The starting design is a 68-residue helical minibinder that lies against a TPR repeat (kinesin light chain) protein from Cyanophyceae.

Target sequence: MNNLAELYRKQGKYEAAEPLYVDALAMWKKLLGEEHPDVAQSMNNLAALYYSQGKYEVAEPLYVDALAISKKLLGEEHPDVASSMNNLAELYRKQGKYEAAEPLYVDAIKILETVLGNEHPWTITIRNNYQIMLDKMS

Starting binder sequence: SPELEEMWVRVSAEELREMKAAGEYTFDEAFNIFLVLVAGLREGEIRDEEDGRRLIREAREAWKEMQQ

Here is the predicted structure of the unmutated complex.
């Protein structure tokens, strides 16, 4: 049962998982420094936990910081950067901030189409997310 | 204890580097290992280096079983 915290996240038991994710991020930072791709990914995981709880105000700075770190370390055209853009766009969509969300979806889709292709599962997923937002705008 | 936590960050880093060198590294597994260790530390189940290394081995074995 050593996958307990990840199992909690997938089962929607977010309150039990939160302290583990907070401590894990702190340990990643201590080990790797604050500007490291794995720290950025850990920030994304914690933000996604808060996002699933509807704690958008807490999730946003984590998503913003993770995106900035990922761009700096991996380059603006990297698939992980596109994934981070989608995460932040999903947050803004849930808040009804469509003008902030749209360029993030568009940029993420462009990156993934170029790097992974139109039929890659990540590309398809982000296009579907963007379409959901477009449908709600109408 | 802070000293135990710092020792564990270093031991975890060593395991992650070995996973990368062996071509076995994925962020998802590495993140799970860290979550298992944090849970063990919070529950007082890690009292020395051997406890932590055992938890890492168990987490890796459980992960492999989930992949099958």

All structures and outcomes described here are predictions from a structural model, and none has been verified by experiment.

Binder helix 2 supplies most of the interface. Its F27, A30, F31 and F34 gather around target W28, its L35, V38 and A39 cover target L20, and its R42 forms a salt bridge with target D23. Binder helix 1 rests on target W28 and L31, and Y25, in the connecting loop, hydrogen-bonds to target D38. Every substitution below is in the binder.

## Variant 1: F31R

Q: Binder F31 sits among target Y21, W28, S42 and N45. What does F31R do?

A: It is predicted to be deleterious. The model cannot place the binder with confidence, so new contacts are unknown. A long, positively charged side chain may suit this partly aromatic site poorly.

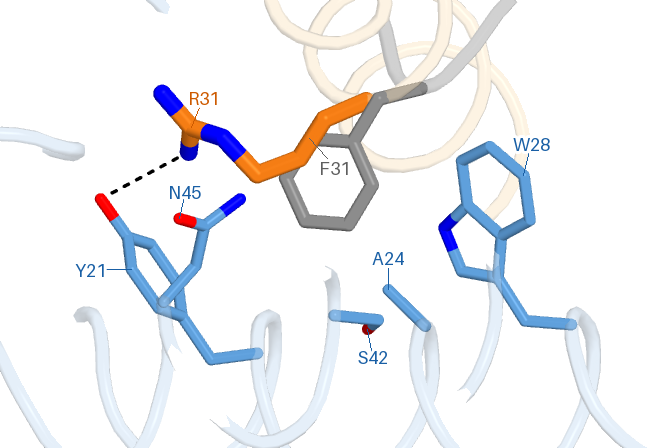
F31R, with the old side chain in gray, the new one in orange, and target Y21, W28, S42 and N45 in blue. Throughout, dashed lines are the polar contacts of just the one model drawn; only those that persist from model to model count as bonds in the text.

## Variant 2: F27Q and L35I

Q: Binder F27 touches target W28, D38, Q41 and S42, while binder L35 touches target A5, L20 and Y21. How do F27Q and L35I fare?

A: The pair is predicted to be deleterious, and no reliable pose emerges. Losing the ring or adding a β-branched residue to the helix could each disturb packing.

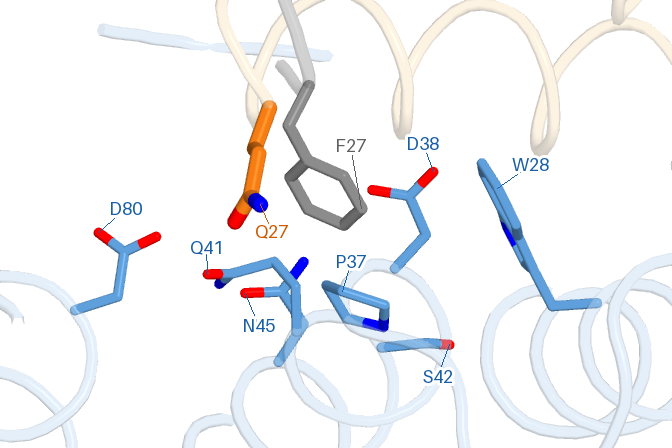
F27Q beside target W28, D38, Q41 and S42.

## Variant 3: F34I

Q: Binder F34 lies against target M27, W28 and L31. What follows from F34I?

A: It is predicted to be strongly beneficial and is carried forward. I34 keeps target M27 and W28 and trades L31 for A24. Binder S12 now meets target L31 and binder A62 meets target N2, while binder V38 leaves target A24. The compact side chain probably lets the helices fit together better than the ring does.

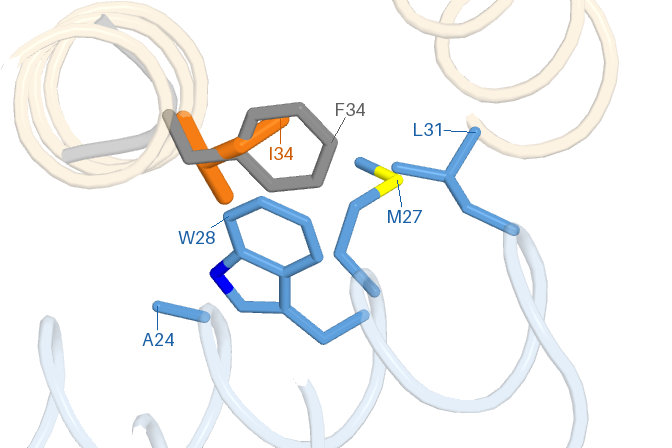
F34I with target A24, M27, W28 and L31.

## Variant 4: F31L and A59L

Q: Binder F31 contacts target Y21, W28, S42 and N45, and binder A59, in helix 3, contacts target N2. What is the effect of F31L with A59L?

A: Against the best design so far, this is predicted to be strongly deleterious. The binder's placement is uncertain. Leucine may underfill the first site or crowd the second.

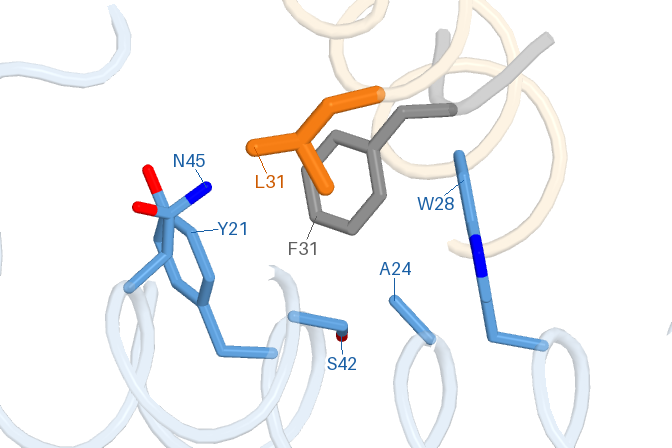
F31L among target Y21, W28, S42 and N45.

## Variant 5: I34Y and R42N

Q: Binder I34 touches target A24, M27 and W28, and binder R42 touches target P19 and pairs with D23. What happens with I34Y and R42N?

A: A strongly deleterious effect is predicted, without a dependable pose. Position 34 regains a bulky ring and position 42 loses the charge needed for a salt bridge, and either may be costly.

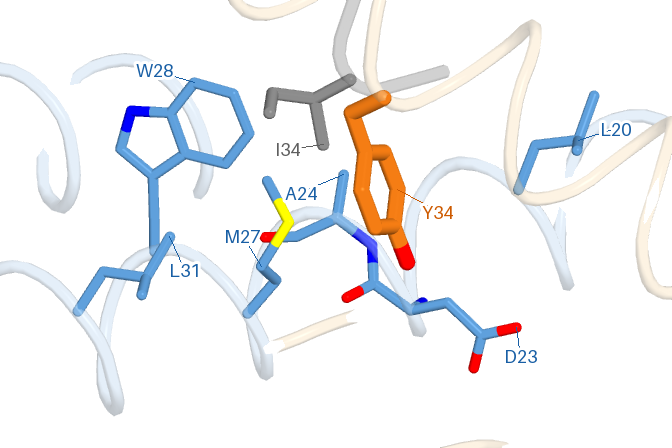
I34Y near target A24, M27, W28 and L31.

## Variant 6: A30I

Q: Binder A30 rests its methyl group on target W28. How does A30I fare?

A: It is predicted to be strongly deleterious. The model finds no convincing arrangement, possibly because the space beside the tryptophan is too tight for isoleucine.

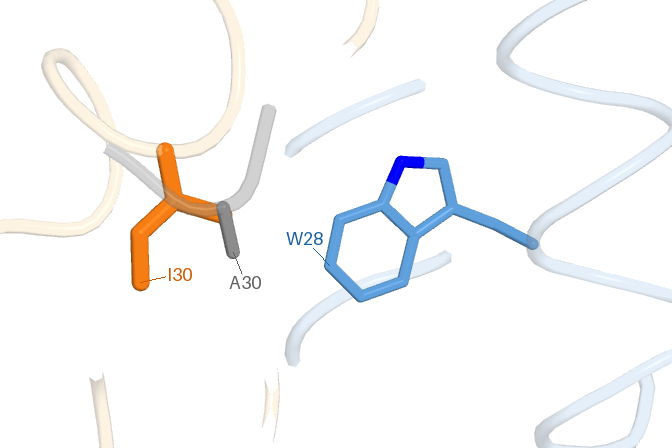
A30I next to target W28.

## Variant 7: Y25I and F31N

Q: Binder Y25 hydrogen-bonds to target D38, and binder F31 fills the site between target Y21, W28, S42 and N45. What do Y25I and F31N do?

A: Together they are predicted to be strongly deleterious. I25 makes no lasting contact, and N31 replaces the ring's packing with a hydrogen bond to target W28. Binder L16 also leaves that tryptophan. Gains elsewhere, including a salt bridge from binder K20 to target D38, apparently fail to compensate.

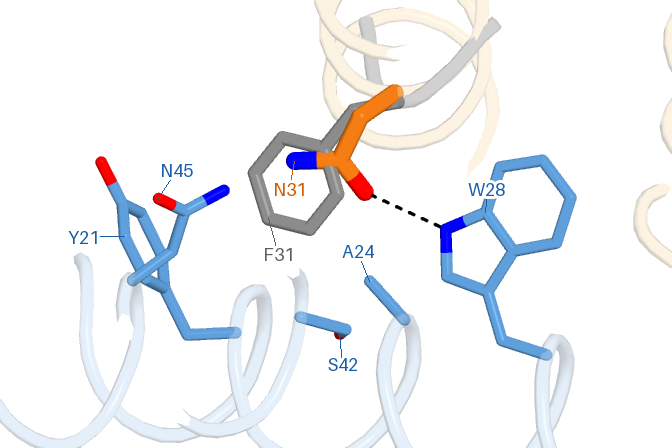
F31N with target Y21, W28, S42 and N45.

## Variant 8: F31L and A39I

Q: Binder F31 adjoins target Y21 and W28, and binder A39 lies on target L20. What comes of F31L plus A39I?

A: This variant is predicted to be strongly deleterious, and its pose is unresolved. It shares F31L with variant 4, but both also enlarge an alanine at the interface, so the cause remains open.

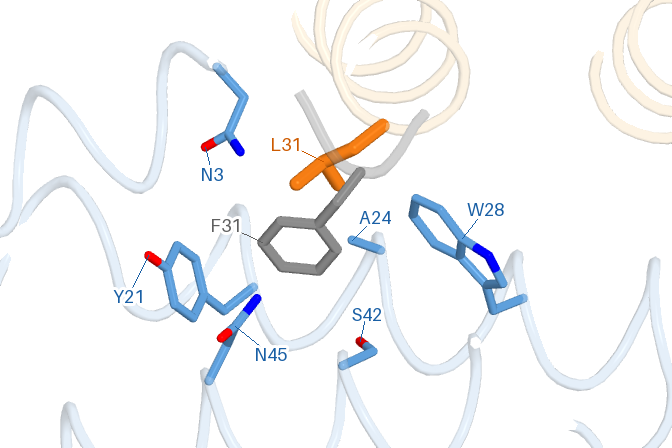
F31L beside target N3, Y21, W28 and N45.

## Variant 9: F27H and V36L

Q: Binder F27 lies across target W28, D38, Q41 and S42, and binder V36 touches target N2. How do F27H and V36L compare?

A: They are predicted to be strongly deleterious. H27 gains a hydrogen bond to target D38 but loses S42. L36 only grazes target L4, and binder A62 loses target N2. The new bond may be worth less than the packing given up.

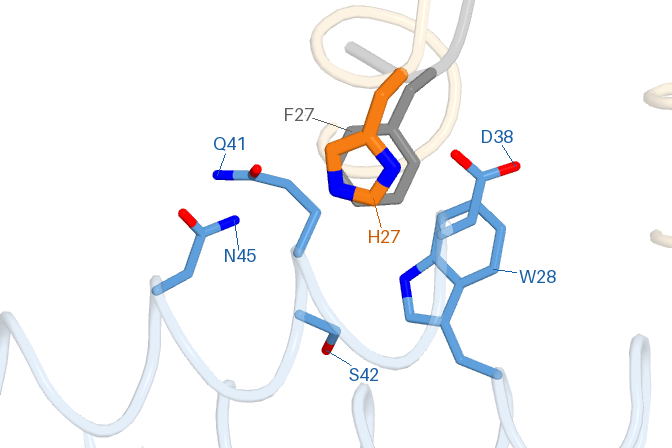
F27H with target W28, D38, Q41 and S42.

## Variant 10: A13P

Q: Binder A13, in helix 1, only brushes target L31. What does A13P do?

A: The substitution is predicted to be strongly deleterious. P13 makes the same faint contact, but its helix shifts. Binder V9, S12 and L16 lose target K30, L31 and W28, respectively, while binder L4, W8 and R17 pick up target A26, K30 and L31. Proline lacks a backbone NH and probably distorts the helix.

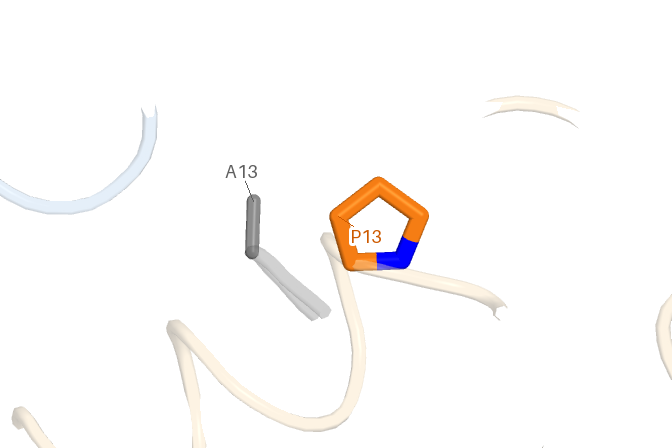
A13P, with the old binder laid onto the new pose and no target residue near enough to draw.

## Variant 11: F27Y and F31Y

Q: Binder F27 and F31 both touch target W28 and S42, and F31 also reaches target Y21. What happens when F27Y and F31Y add a hydroxyl to each ring?

A: The result is predicted to be strongly deleterious. Y27 hydrogen-bonds to target N45 and the backbone of target S42, while Y31 exchanges target Y21 for A24. These contacts do not readily explain so large a setback.

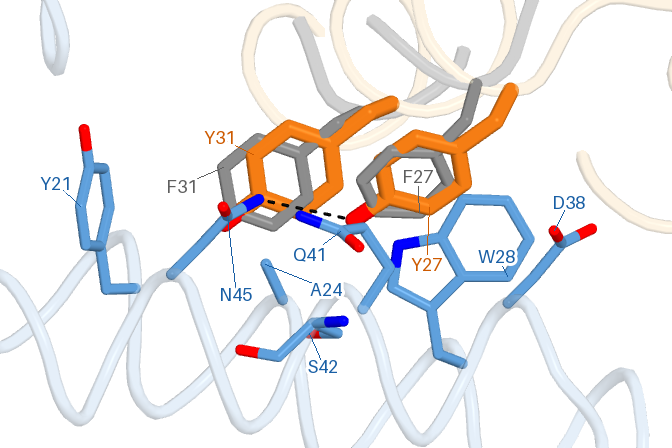
F27Y and F31Y among target Y21, A24, W28, S42 and N45.

## Variant 12: F31S and R42Y

Q: Binder F31 sits by target Y21 and W28, and binder R42 forms the salt bridge to target D23. What is the effect of F31S with R42Y?

A: This combination is predicted to be strongly deleterious. S31 scarcely reaches target W28 and N45. Y42 lies on target P19 and L20 and hydrogen-bonds to D23, while binder L16 loses target W28. Thinner packing and the missing charge pair may both contribute.

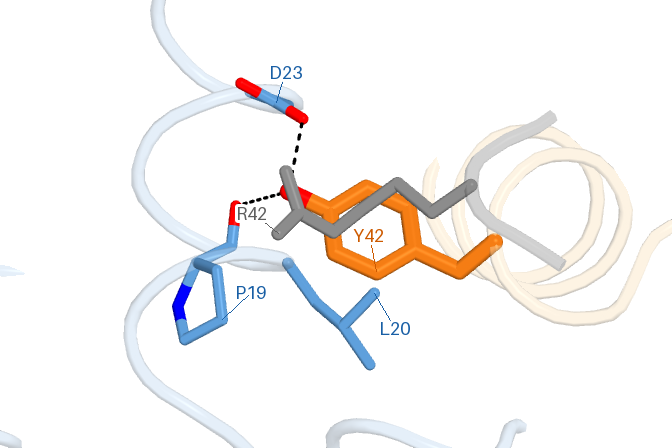
R42Y with target P19, L20 and D23.

## Variant 13: L16K and E58D

Q: Binder L16 leans on target W28, and binder E58 has a backbone hydrogen bond with target N2. How do L16K and E58D fare?

A: They are predicted to be strongly deleterious, leaving the binder's position in doubt. Lysine may bury a charge at a hydrophobic contact, and aspartate generally favors helices less than glutamate does.

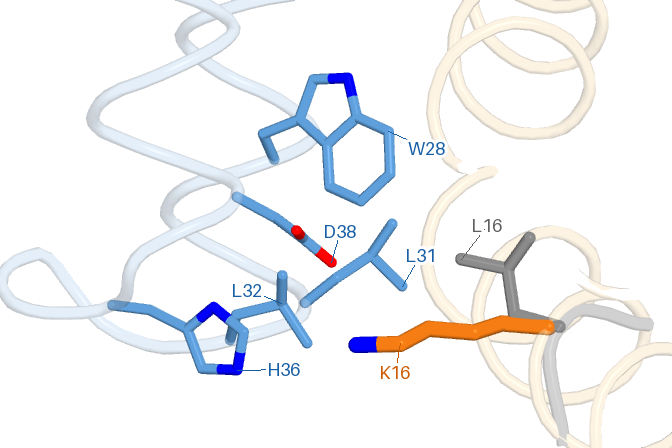
L16K, laid onto the earlier design's pose, near target W28, L31 and D38.

## Variant 14: F27Q and R42F

Q: Binder F27 covers target W28, D38, Q41 and S42, and binder R42 meets target P19 and D23. What follows from F27Q and R42F?

A: The prediction is strongly deleterious, with no trustworthy pose. Removing a ring from one end of helix 2 and a salt bridge from the other plausibly loosens its seating.

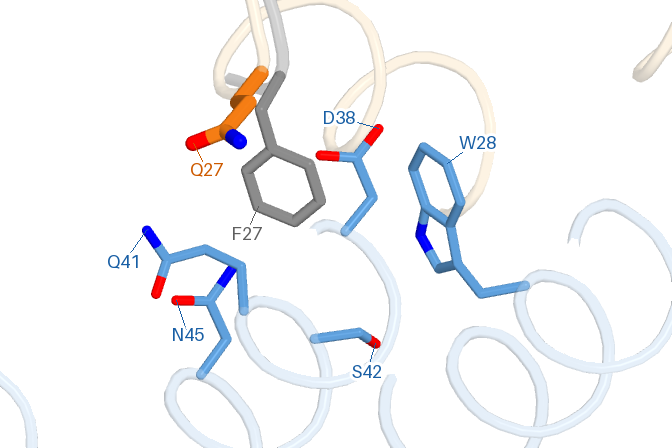
F27Q, laid onto the earlier design's pose, beside target W28, D38, Q41 and S42.

## Variant 15: F31E and N32F

Q: Binder F31 contacts target Y21, W28, S42 and N45, and binder N32 hydrogen-bonds to target N3. What do F31E and N32F do?

A: The pair is predicted to be beneficial, and both join F34I in the best design so far. E31 hydrogen-bonds to target W28 and N45, and F32 lies against target N3. A carboxylate can accept bonds from both indole and amide NH groups, which may make up for the lost ring. Neither substitution is tested alone, so the credit cannot be divided.

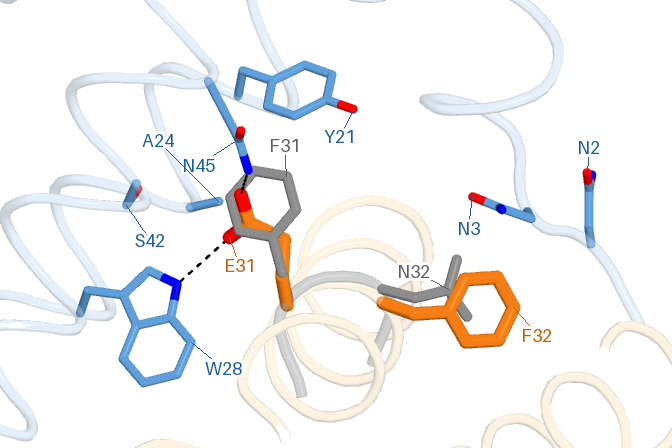
F31E and N32F with target N2, N3, W28 and N45.

## Variant 16: V9A

Q: Binder V9 now touches target M27 and K30. What does V9A change?

A: It is predicted to be neutral, and V9 stays. A9 keeps only target K30, and binder E5 loses its salt bridge to that lysine. Binder E43 and E45 gain contact with target M1, perhaps offsetting the losses.

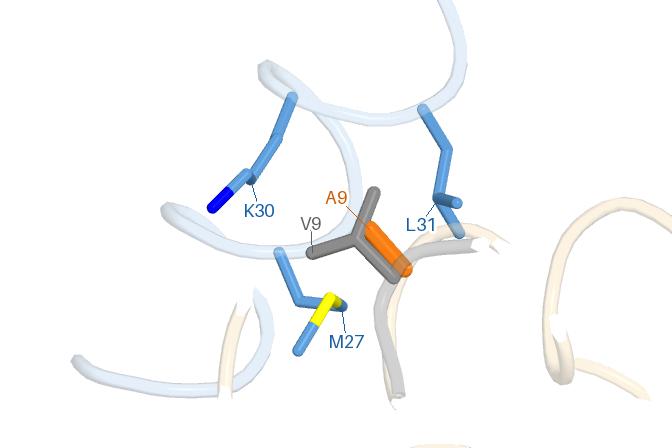
V9A near target M27, K30 and L31.

## Variant 17: L35F

Q: Binder L35 nestles among target A5, L20, Y21 and A24. How does L35F fare?

A: It is predicted to be deleterious. F35 keeps those neighbors and adds target N3, but binder E31 loses its hydrogen bond to target W28. The larger ring may disturb the geometry one helical turn away.

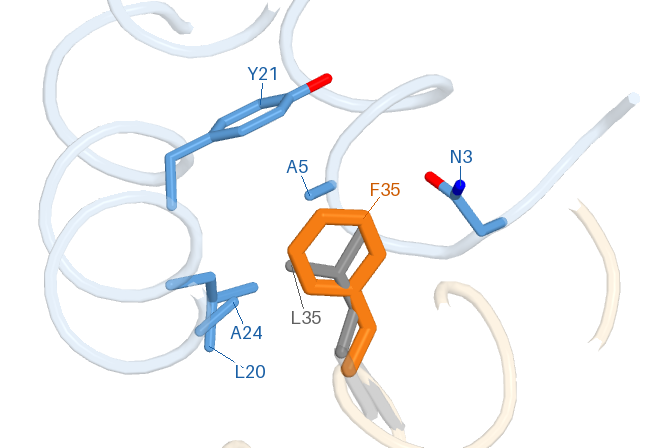
L35F among target N3, A5, L20, Y21 and A24.

## Variant 18: E31K and A59L

Q: Binder E31 hydrogen-bonds to target W28 and N45, while binder A59 now has no consistent target contact. What comes of E31K with A59L?

A: A strongly deleterious effect is predicted, and the binder cannot be reliably placed. Lysine cannot accept the hydrogen bonds that glutamate does, a likely cost, although A59L may also contribute.

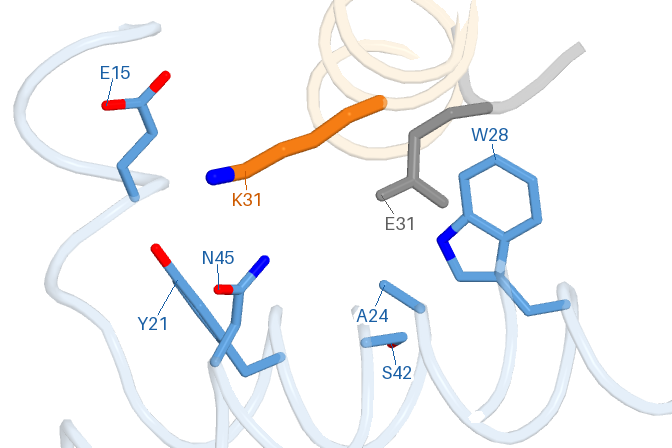
E31K beside target Y21, W28, S42 and N45.

## Variant 19: S12V and E43D

Q: Binder S12 touches target L31, and binder E43 has no stable partner on the target. What is the effect of S12V and E43D?

A: They are predicted to be beneficial, and both are kept. V12 touches target M27 and L31, binder V9 also gains target L31, and D43 still has no stable partner. A fuller hydrophobic patch around valine is a plausible reason, though no variant isolates it.

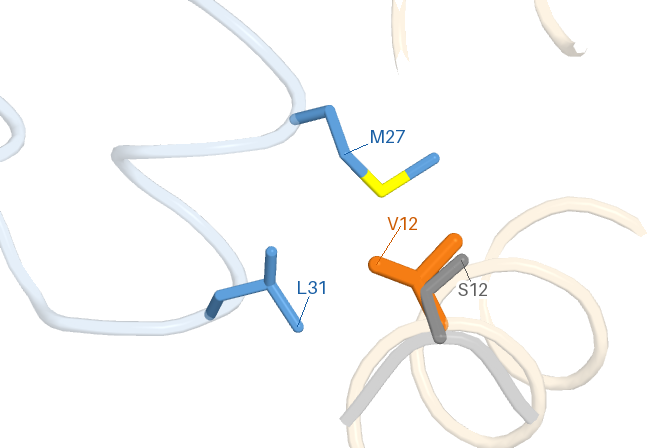
S12V with target M27 and L31.

## What this target favors

The best design overall carries S12V, F31E, N32F, F34I and E43D, a set predicted to be strongly beneficial relative to the start.

Final binder sequence: SPELEEMWVRVVAEELREMKAAGEYTFDEAEFIILVLVAGLRDGEIRDEEDGRRLIREAREAWKEMQQ

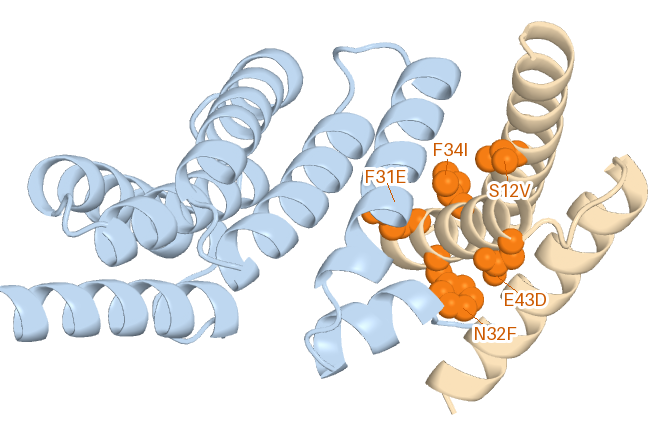
The final complex, with the target in pale blue, the binder in pale orange and side chains that differ from the start as orange spheres.

The predictions favor a close fit around target W28, with binder L16, a phenylalanine at 27, a small alanine at 30 and, most clearly, a compact isoleucine at 34. Binder position 31 does well with phenylalanine or, in the better design that also has F32, with a glutamate that bonds to both target W28 and N45.

Further along helix 2, they favor leucine at 35, with V38 and A39, against target L20. Hydrophobic side chains at binder 9 and 12 cover target M27 and L31, though alanine is tolerated at 9. Polar pairs line the edges: binder R42 with target D23, binder Y25 with target D38, and binder E5 with target K30.

Single substitutions argue against extra bulk at binder 30, aromatic rings at 34 or 35, arginine at 31 and proline within helix 1. Paired substitutions suggest, less directly, leaving binder L16, Y25, F27 and R42 in place.